Researcher: The target is a DfsB family protein from a Paracoccaceae bacterium: MPATSKAELIVRTEADYPKLRSVIDTIPAAQALRPREDETLINDVVAHRAHWITLFLGWYADGQAGREVHFPAPGHNWGRLKAYNAALRAEQERLDWDAARAMLDAQQRALMGFLEARNEQDLHGGPMKGARDDWRAGRWAEAAGPSHYRSALKWIRACLREDSALSG

The starting design is a 63-residue minibinder: MTTSERVQEILDRVQREVESIPSEELREFAAFARDVIENDEDPDDIFISHYIADVIKEELARR

Modelled complex:
Amino acid sequence: MPATSKAELIVRTEADYPKLRSVIDTIPAAQALRPREDETLINDVVAHRAHWITLFLGWYADGQAGREVHFPAPGHNWGRLKAYNAALRAEQERLDWDAARAMLDAQQRALMGFLEARNEQDLHGGPMKGARDDWRAGRWAEAAGPSHYRSALKWIRACLREDSALSG
Amino acid sequence: MTTSERVQEILDRVQREVESIPSEELREFAAFARDVIENDEDPDDIFISHYIADVIKEELARR
């Protein structure tokens, strides 16, 4: 169930981030950079989550400024999400493991600052400005933050289980 | 059929022929998309479901 209040959203974001962090901080760079099925790296997934927080903050800022919001980005739409994510992986392939994790940490801090600075009306009062759906800014923030942390953690743990099976 | 496979199937139909899908079927697709948005953990399924819901909402409003 999505968070329905600022307080709940902050609690989830603060709770889910350390869970992801505690796992990825145990992963050596060589393992994080190992290609998986479809050539995706653990490194890519971490950089990806950081990037999506950046996108969310941009969507909110554009909507507040009266600019058109482009989901996920200009020249793209949700119907071409696989193509967008593949292009992002290609653009980020030069990020090393330390950089990807540092970027995620910076974006978690930016997201927390964003949440603390808004009130209940800003986050859950009505649809996010510039969006063409009925999602509140808080719901978008939850998707970009804690929901993405949980899905990344699930995927990463599956990779680690696979690696353990191969080494046994 | 997995949730991701159903999301993709509906996406393909909506992108191809939304204007010719009967209104009752569009409402069923929108309800499924809403359920994915609220309950699924796969970010791609969720974001694609936003597109599905948006396109269906626009089409139903036009009818």

Where do they meet?

Modeller: The binder's third helix lies across a largely aromatic patch of the target that includes Trp52, Trp78, Leu81, Trp135, Trp140 and His148, with charged Arg132 and Asp133 alongside. Its second helix adds Ile37. All structures and binding outcomes here are computed, and none has been checked by experiment.

Researcher: Binder Pro43 touches target His148, and binder Phe47 sits among target Trp52, Trp78, Trp140, Ala143 and His148. What does P43V/F47P do?

Modeller: Predicted binding is reduced, and the mutant has no reliable placement. Proline at 47 removes a broad aromatic surface and probably disturbs the third helix, though the two mutations aren't separated.

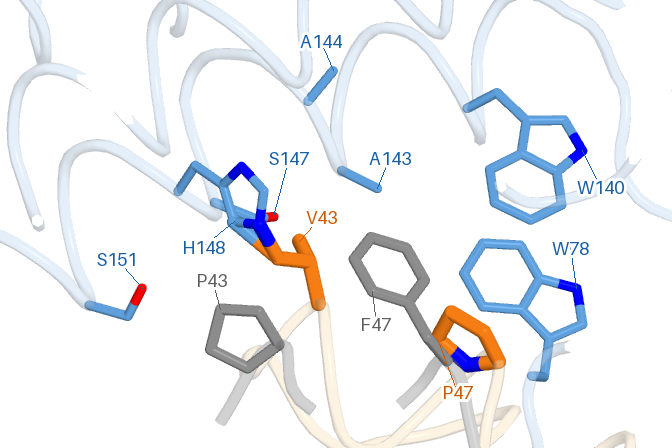
P43V/F47P near target Trp78, Trp140 and His148, with old side chains gray, new ones orange and target residues blue. Dashes in these pictures mark polar contacts in a single prediction; the description keeps to bonds found in a majority of the models.

Researcher: And E41L/E58D? The binder's loop residue Glu41 has no lasting partner, while its Glu58 forms a salt bridge with target Arg132.

Modeller: Predicted binding is essentially unchanged, so the starting design stays. The binder sits differently: Leu41 meets target Lys154 and Trp155 and makes a backbone hydrogen bond to Arg49, while Asp58 pairs with target Arg136 but lies against like-charged Asp134.

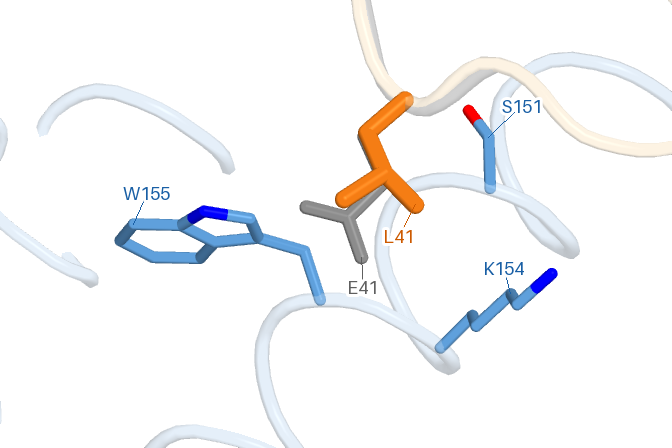
E41L near target Lys154 and Trp155, with the old binder laid onto the new pose.

Researcher: Binder Ile48 rests against target Leu81. What about I48W?

Modeller: This mutant is less likely to bind, by the model, and its position is uncertain. Tryptophan may be too bulky for the space beside that leucine.

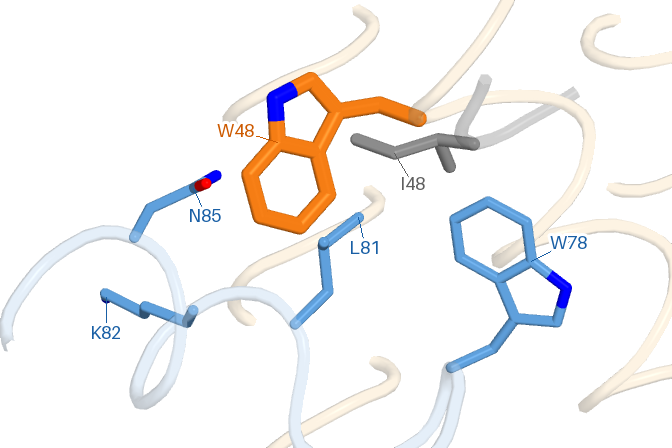
I48W near target Trp78, Leu81, Lys82 and Asn85.

Researcher: F47K replaces the ring among the target's tryptophans with a charged chain. How does it fare?

Modeller: Predicted binding is about the same, and the mutation isn't kept. No dependable pose emerges, so contacts can't explain the result, and it is weak evidence that lysine fits.

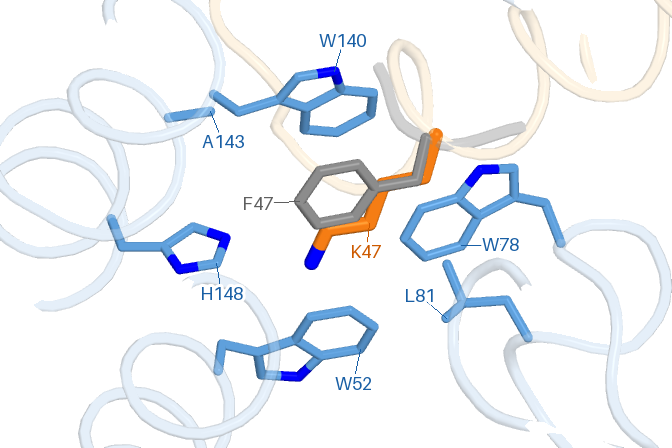
F47K among target Trp52, Trp78, Trp140 and His148.

Researcher: Binder Asp54 only grazes target Arg132, the partner of binder Glu58. What happens with D54N/E58D?

Modeller: Predicted binding is improved, making this the best design so far. Asn54 lies against Arg132 and Asp58 keeps the salt bridge, although binder His50 loses its hydrogen bond to target Asp133. Removing a negative charge near the target's acidic Asp133 and Asp134 may help, but neither mutation is tested alone.

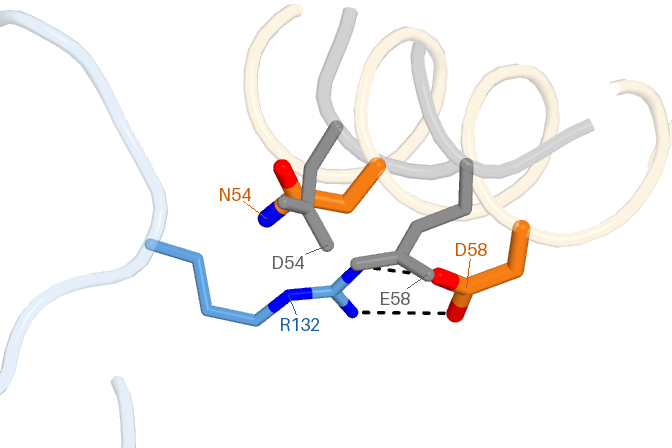
D54N/E58D beside target Arg132.

Researcher: On the binder's second helix, Glu38 just brushes target Pro2. What does adding E38D do?

Modeller: The mutant is more likely to bind, by the model, and is carried forward. Asp38 has no persistent target contact, but binder Arg34 gains a salt bridge with target Asp134, so the benefit may be indirect.

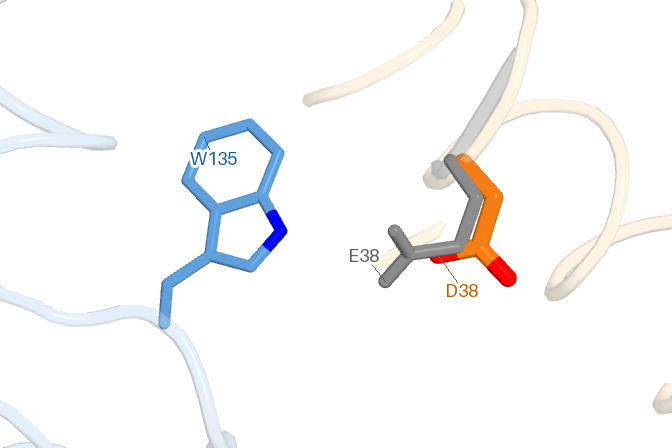
E38D shown with target Trp135.

Researcher: Binder Phe47 now also reaches target Leu81, and binder His50 lies against target Asp133, Trp135 and Trp140. How about F47L/H50Y?

Modeller: Predicted binding is greatly reduced, with no trustworthy pose. Leucine may underfill the aromatic patch, or tyrosine may crowd its neighbours.

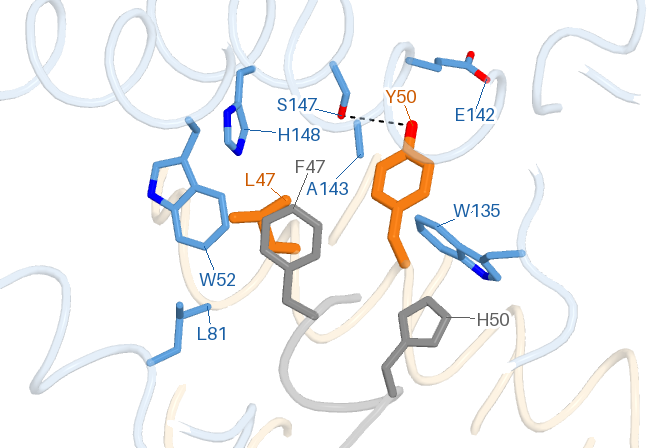
F47L/H50Y near target Trp52, Leu81, Trp135 and His148.

Researcher: And D44L/N54Y, where binder Asp44 touches target Leu81 and binder Asn54 touches target Arg132?

Modeller: By the model, this mutant is far less likely to bind, and it can't be placed with confidence. Both positions trade small polar groups for larger, more hydrophobic ones, which may suit these spots poorly.

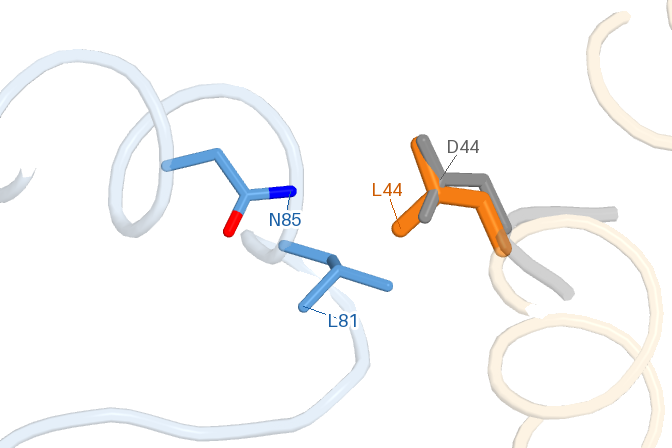
D44L beside target Leu81 and Asn85.

Researcher: Binder Pro43 currently meets target Ser147 and His148. What comes of P43H?

Modeller: Predicted binding is greatly improved, and His43 joins the best design so far. It keeps both contacts and adds a hydrogen bond to Ser147, which proline's side chain cannot make. That bond plausibly contributes, even as binder Phe47 loses touch with target Ala143 and His148.

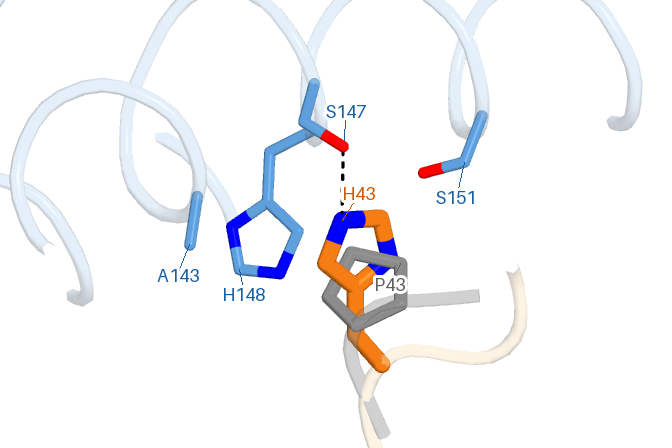
P43H near target Ala143, Ser147 and His148.

Researcher: What about Q8L/N54F? Gln8, on the binder's first helix, has no regular target contact, and binder Asn54 still lies against target Arg132.

Modeller: Predicted binding is sharply reduced, and the pose is unresolved. An aromatic residue at 54 again accompanies a large loss, suggesting a poor fit beside Arg132, though each case includes another mutation.

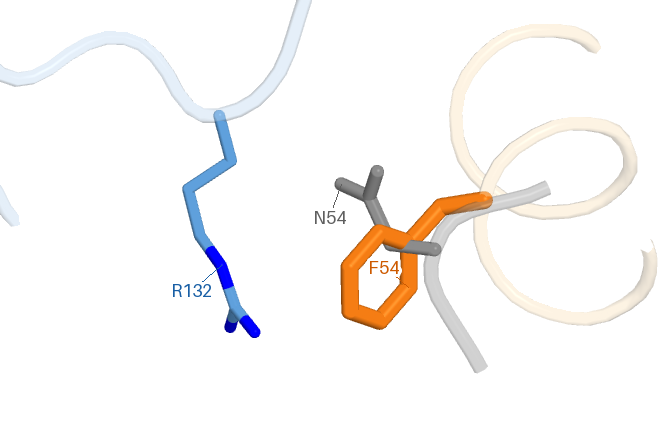
N54F beside target Arg132.

Researcher: Binder His43 hydrogen-bonds to target Ser147, and binder Phe47 contacts target Trp52, Trp78, Leu81 and Trp140. What does H43A/F47G give?

Modeller: A mutant much less likely to bind, by the model. Ala43 touches target Trp52, Ala143 and His148, but Gly47 scarcely reaches Trp78. The binder shifts, and its Glu41 gains a salt bridge with target Arg150. That apparently can't replace the lost side chains, and glycine may also loosen the helix.

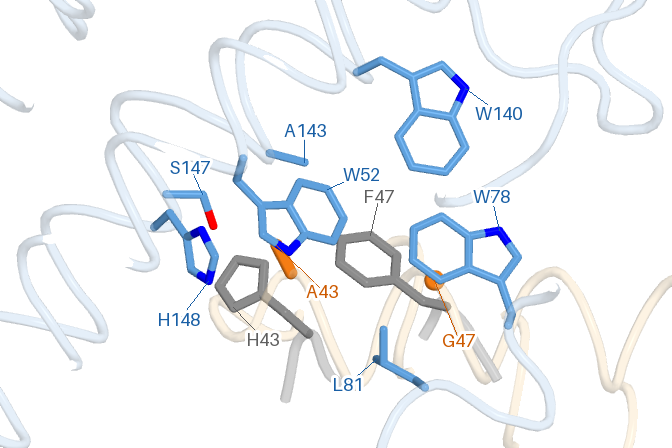
H43A/F47G near target Trp52, Trp78, Trp140, Ser147 and His148.

Researcher: Binder Ile37 leans on target Trp135, as binder Asp44 does on target Leu81. How does I37L/D44Y fare?

Modeller: There is a large reduction in predicted binding. Leu37 keeps Trp135 and makes a backbone hydrogen bond to target Arg139, while Tyr44 meets target His48 instead of Leu81. The pose shifts, and despite some new contacts, binder Arg34 loses its salt bridge and His43 its hydrogen bond. The bulky tyrosine may be displacing the binder.

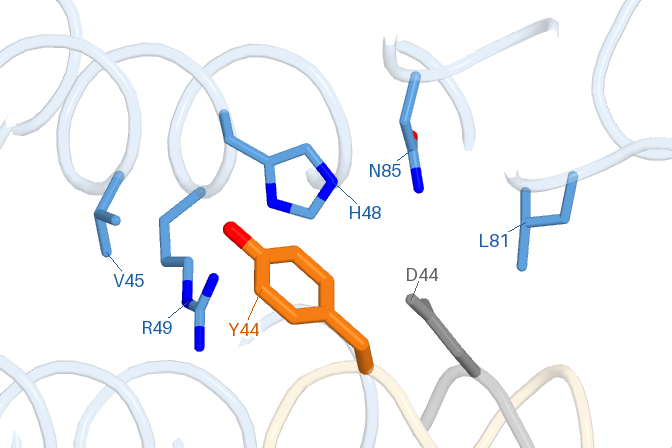
D44Y near target His48, Leu81 and Asn85.

Researcher: D44E/Y51H changes that same aspartate, plus binder Tyr51, which covers the target loop at Asn77, Trp78 and Gly79. What is the result?

Modeller: Predicted binding is reduced. Yet Glu44 keeps target Leu81 and adds a salt bridge to Lys82 and a hydrogen bond to Asn85, while His51 touches the same loop residues. The contacts don't explain the loss; perhaps the smaller ring covers the loop less well.

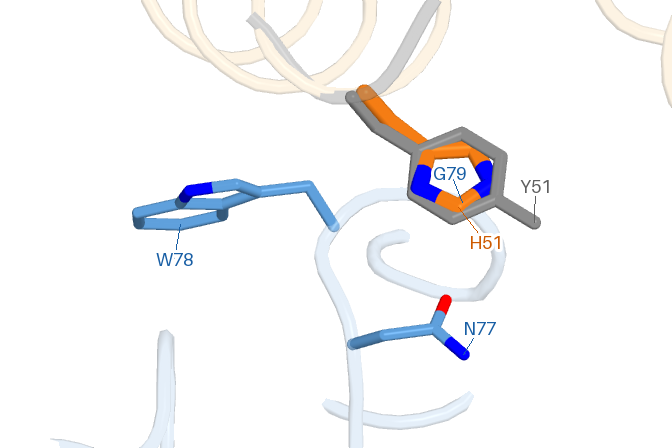
Y51H against target Asn77, Trp78 and Gly79.

Researcher: What about F47H alone, with binder Phe47 still against target Trp52, Trp78, Leu81 and Trp140?

Modeller: The model makes it far less likely to bind. His47 has the same neighbours, but binder Leu11 loses target Gly79 and binder Ile48 loses target Leu81. In this design, a smaller, more polar ring probably matches the hydrophobic patch less well.

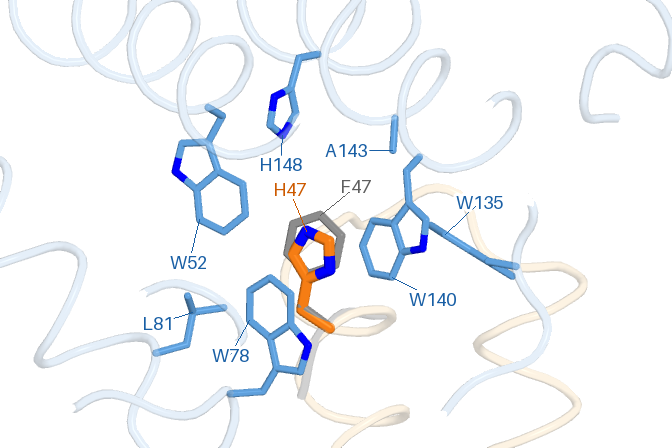
F47H among target Trp52, Trp78, Leu81 and Trp140.

Researcher: Binder Arg34 pairs with target Asp134, and binder His50 sits by target Asp133, Trp135 and Trp140. And R34Y/H50Y?

Modeller: Predicted binding is greatly reduced. Tyr50 keeps those neighbours and hydrogen-bonds to Trp135, but Tyr34 finds no stable partner. Losing the salt bridge is a plausible cause, although Tyr50 has now appeared in two large losses.

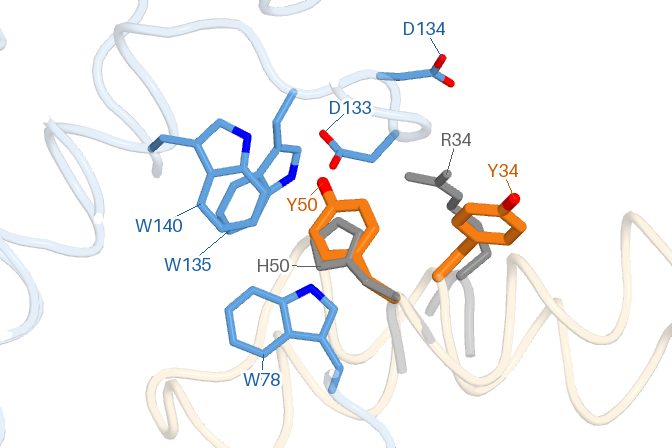
R34Y/H50Y near target Asp133, Asp134, Trp135 and Trp140.

Researcher: E19S/H50M changes that histidine again, along with binder Glu19, a loop residue without a consistent target contact. What happens?

Modeller: Predicted binding is improved, and both mutations are kept. Ser19 remains unengaged, while Met50 lies against target Asp133, Trp135 and Trp140. Binder His43 gains a hydrogen bond to target His148, and binder Phe47 reaches Trp135. Flexible, nonpolar methionine may fit the tryptophans better, though its effect isn't isolated.

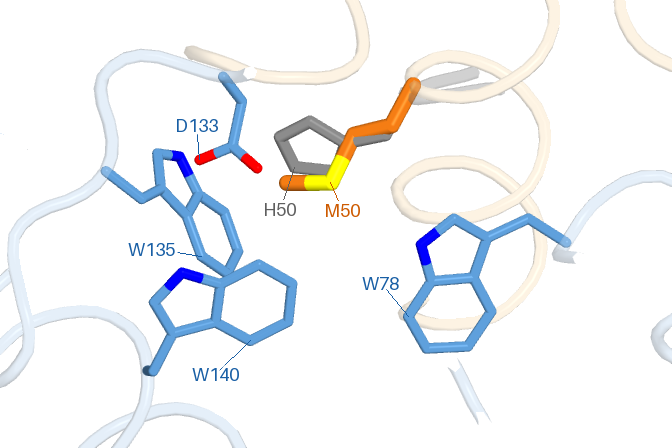
H50M near target Asp133, Trp135 and Trp140.

Researcher: Binder His43 now touches target Ala143 and hydrogen-bonds to Ser147 and His148, while binder Phe47 meets target Trp52, Trp78, Leu81, Trp135 and Trp140. What does H43L/F47H do?

Modeller: The mutant is more likely to bind, by the model, and becomes the best design so far. Leu43 rests against target Ala143 and His148 without those hydrogen bonds, and His47 contacts target Trp78, Trp135 and Trp140. Since F47H alone brings a large loss in the earlier design, context seems to matter. Nonpolar Leu43 and Met50 may compensate for a polar ring between them, but the contacts don't settle it.

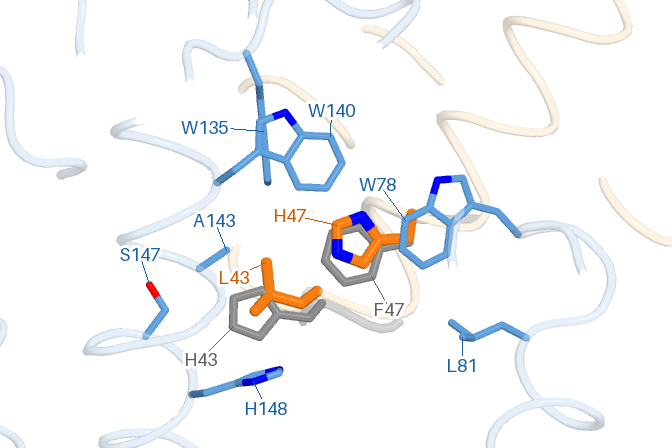
H43L/F47H near target Trp78, Trp135, Trp140, Ala143 and His148.

Researcher: Which design is best overall?

Modeller: The one carrying E19S/E38D/P43L/F47H/H50M/D54N/E58D, which has a confidently modelled interface and greatly improved predicted binding over the start: MTTSERVQEILDRVQREVSSIPSEELREFAAFARDVIDNDEDLDDIHISMYIANVIKDELARR

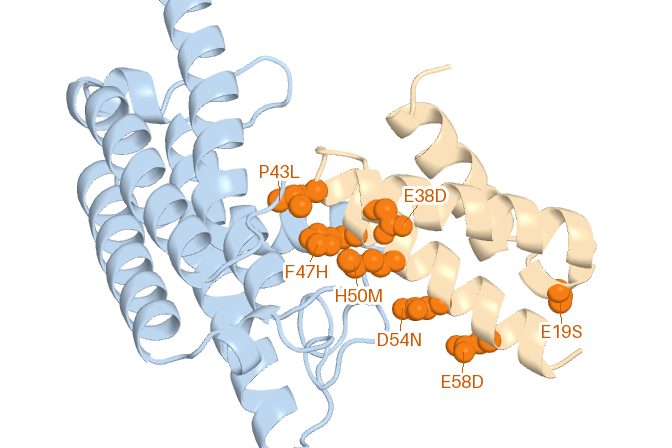
The whole final complex, with the target pale blue, the binder pale orange and side chains that differ from the start as orange spheres.

Researcher: So what does this target want from a binder?

Modeller: The predictions favor a helix that lays positions 43, 46, 47, 50 and 51 over the target's aromatic patch. At 43, they favor histidine bonding to target Ser147, or leucine when paired with His47. At 47, they favor a ring: phenylalanine, or histidine in the company of Leu43 and Met50. Methionine at 50 and isoleucines at 37 and 46 cover target Trp135, tyrosine at 51 covers the target's Trp78 loop, and Asp44 and Ile48 meet target Leu81.

Around that core, they favor polar partners: binder Arg34 for target Asp134, and binder Asn54 and Asp58 for target Arg132. They disfavor tryptophan at 48 and, on the evidence of paired mutations only, proline, glycine or leucine at 47, tyrosine at 50, and large hydrophobic residues at 44 or 54. Extra hydrogen bonds don't ensure better predicted binding, and positions 43, 47 and 50 are best chosen together.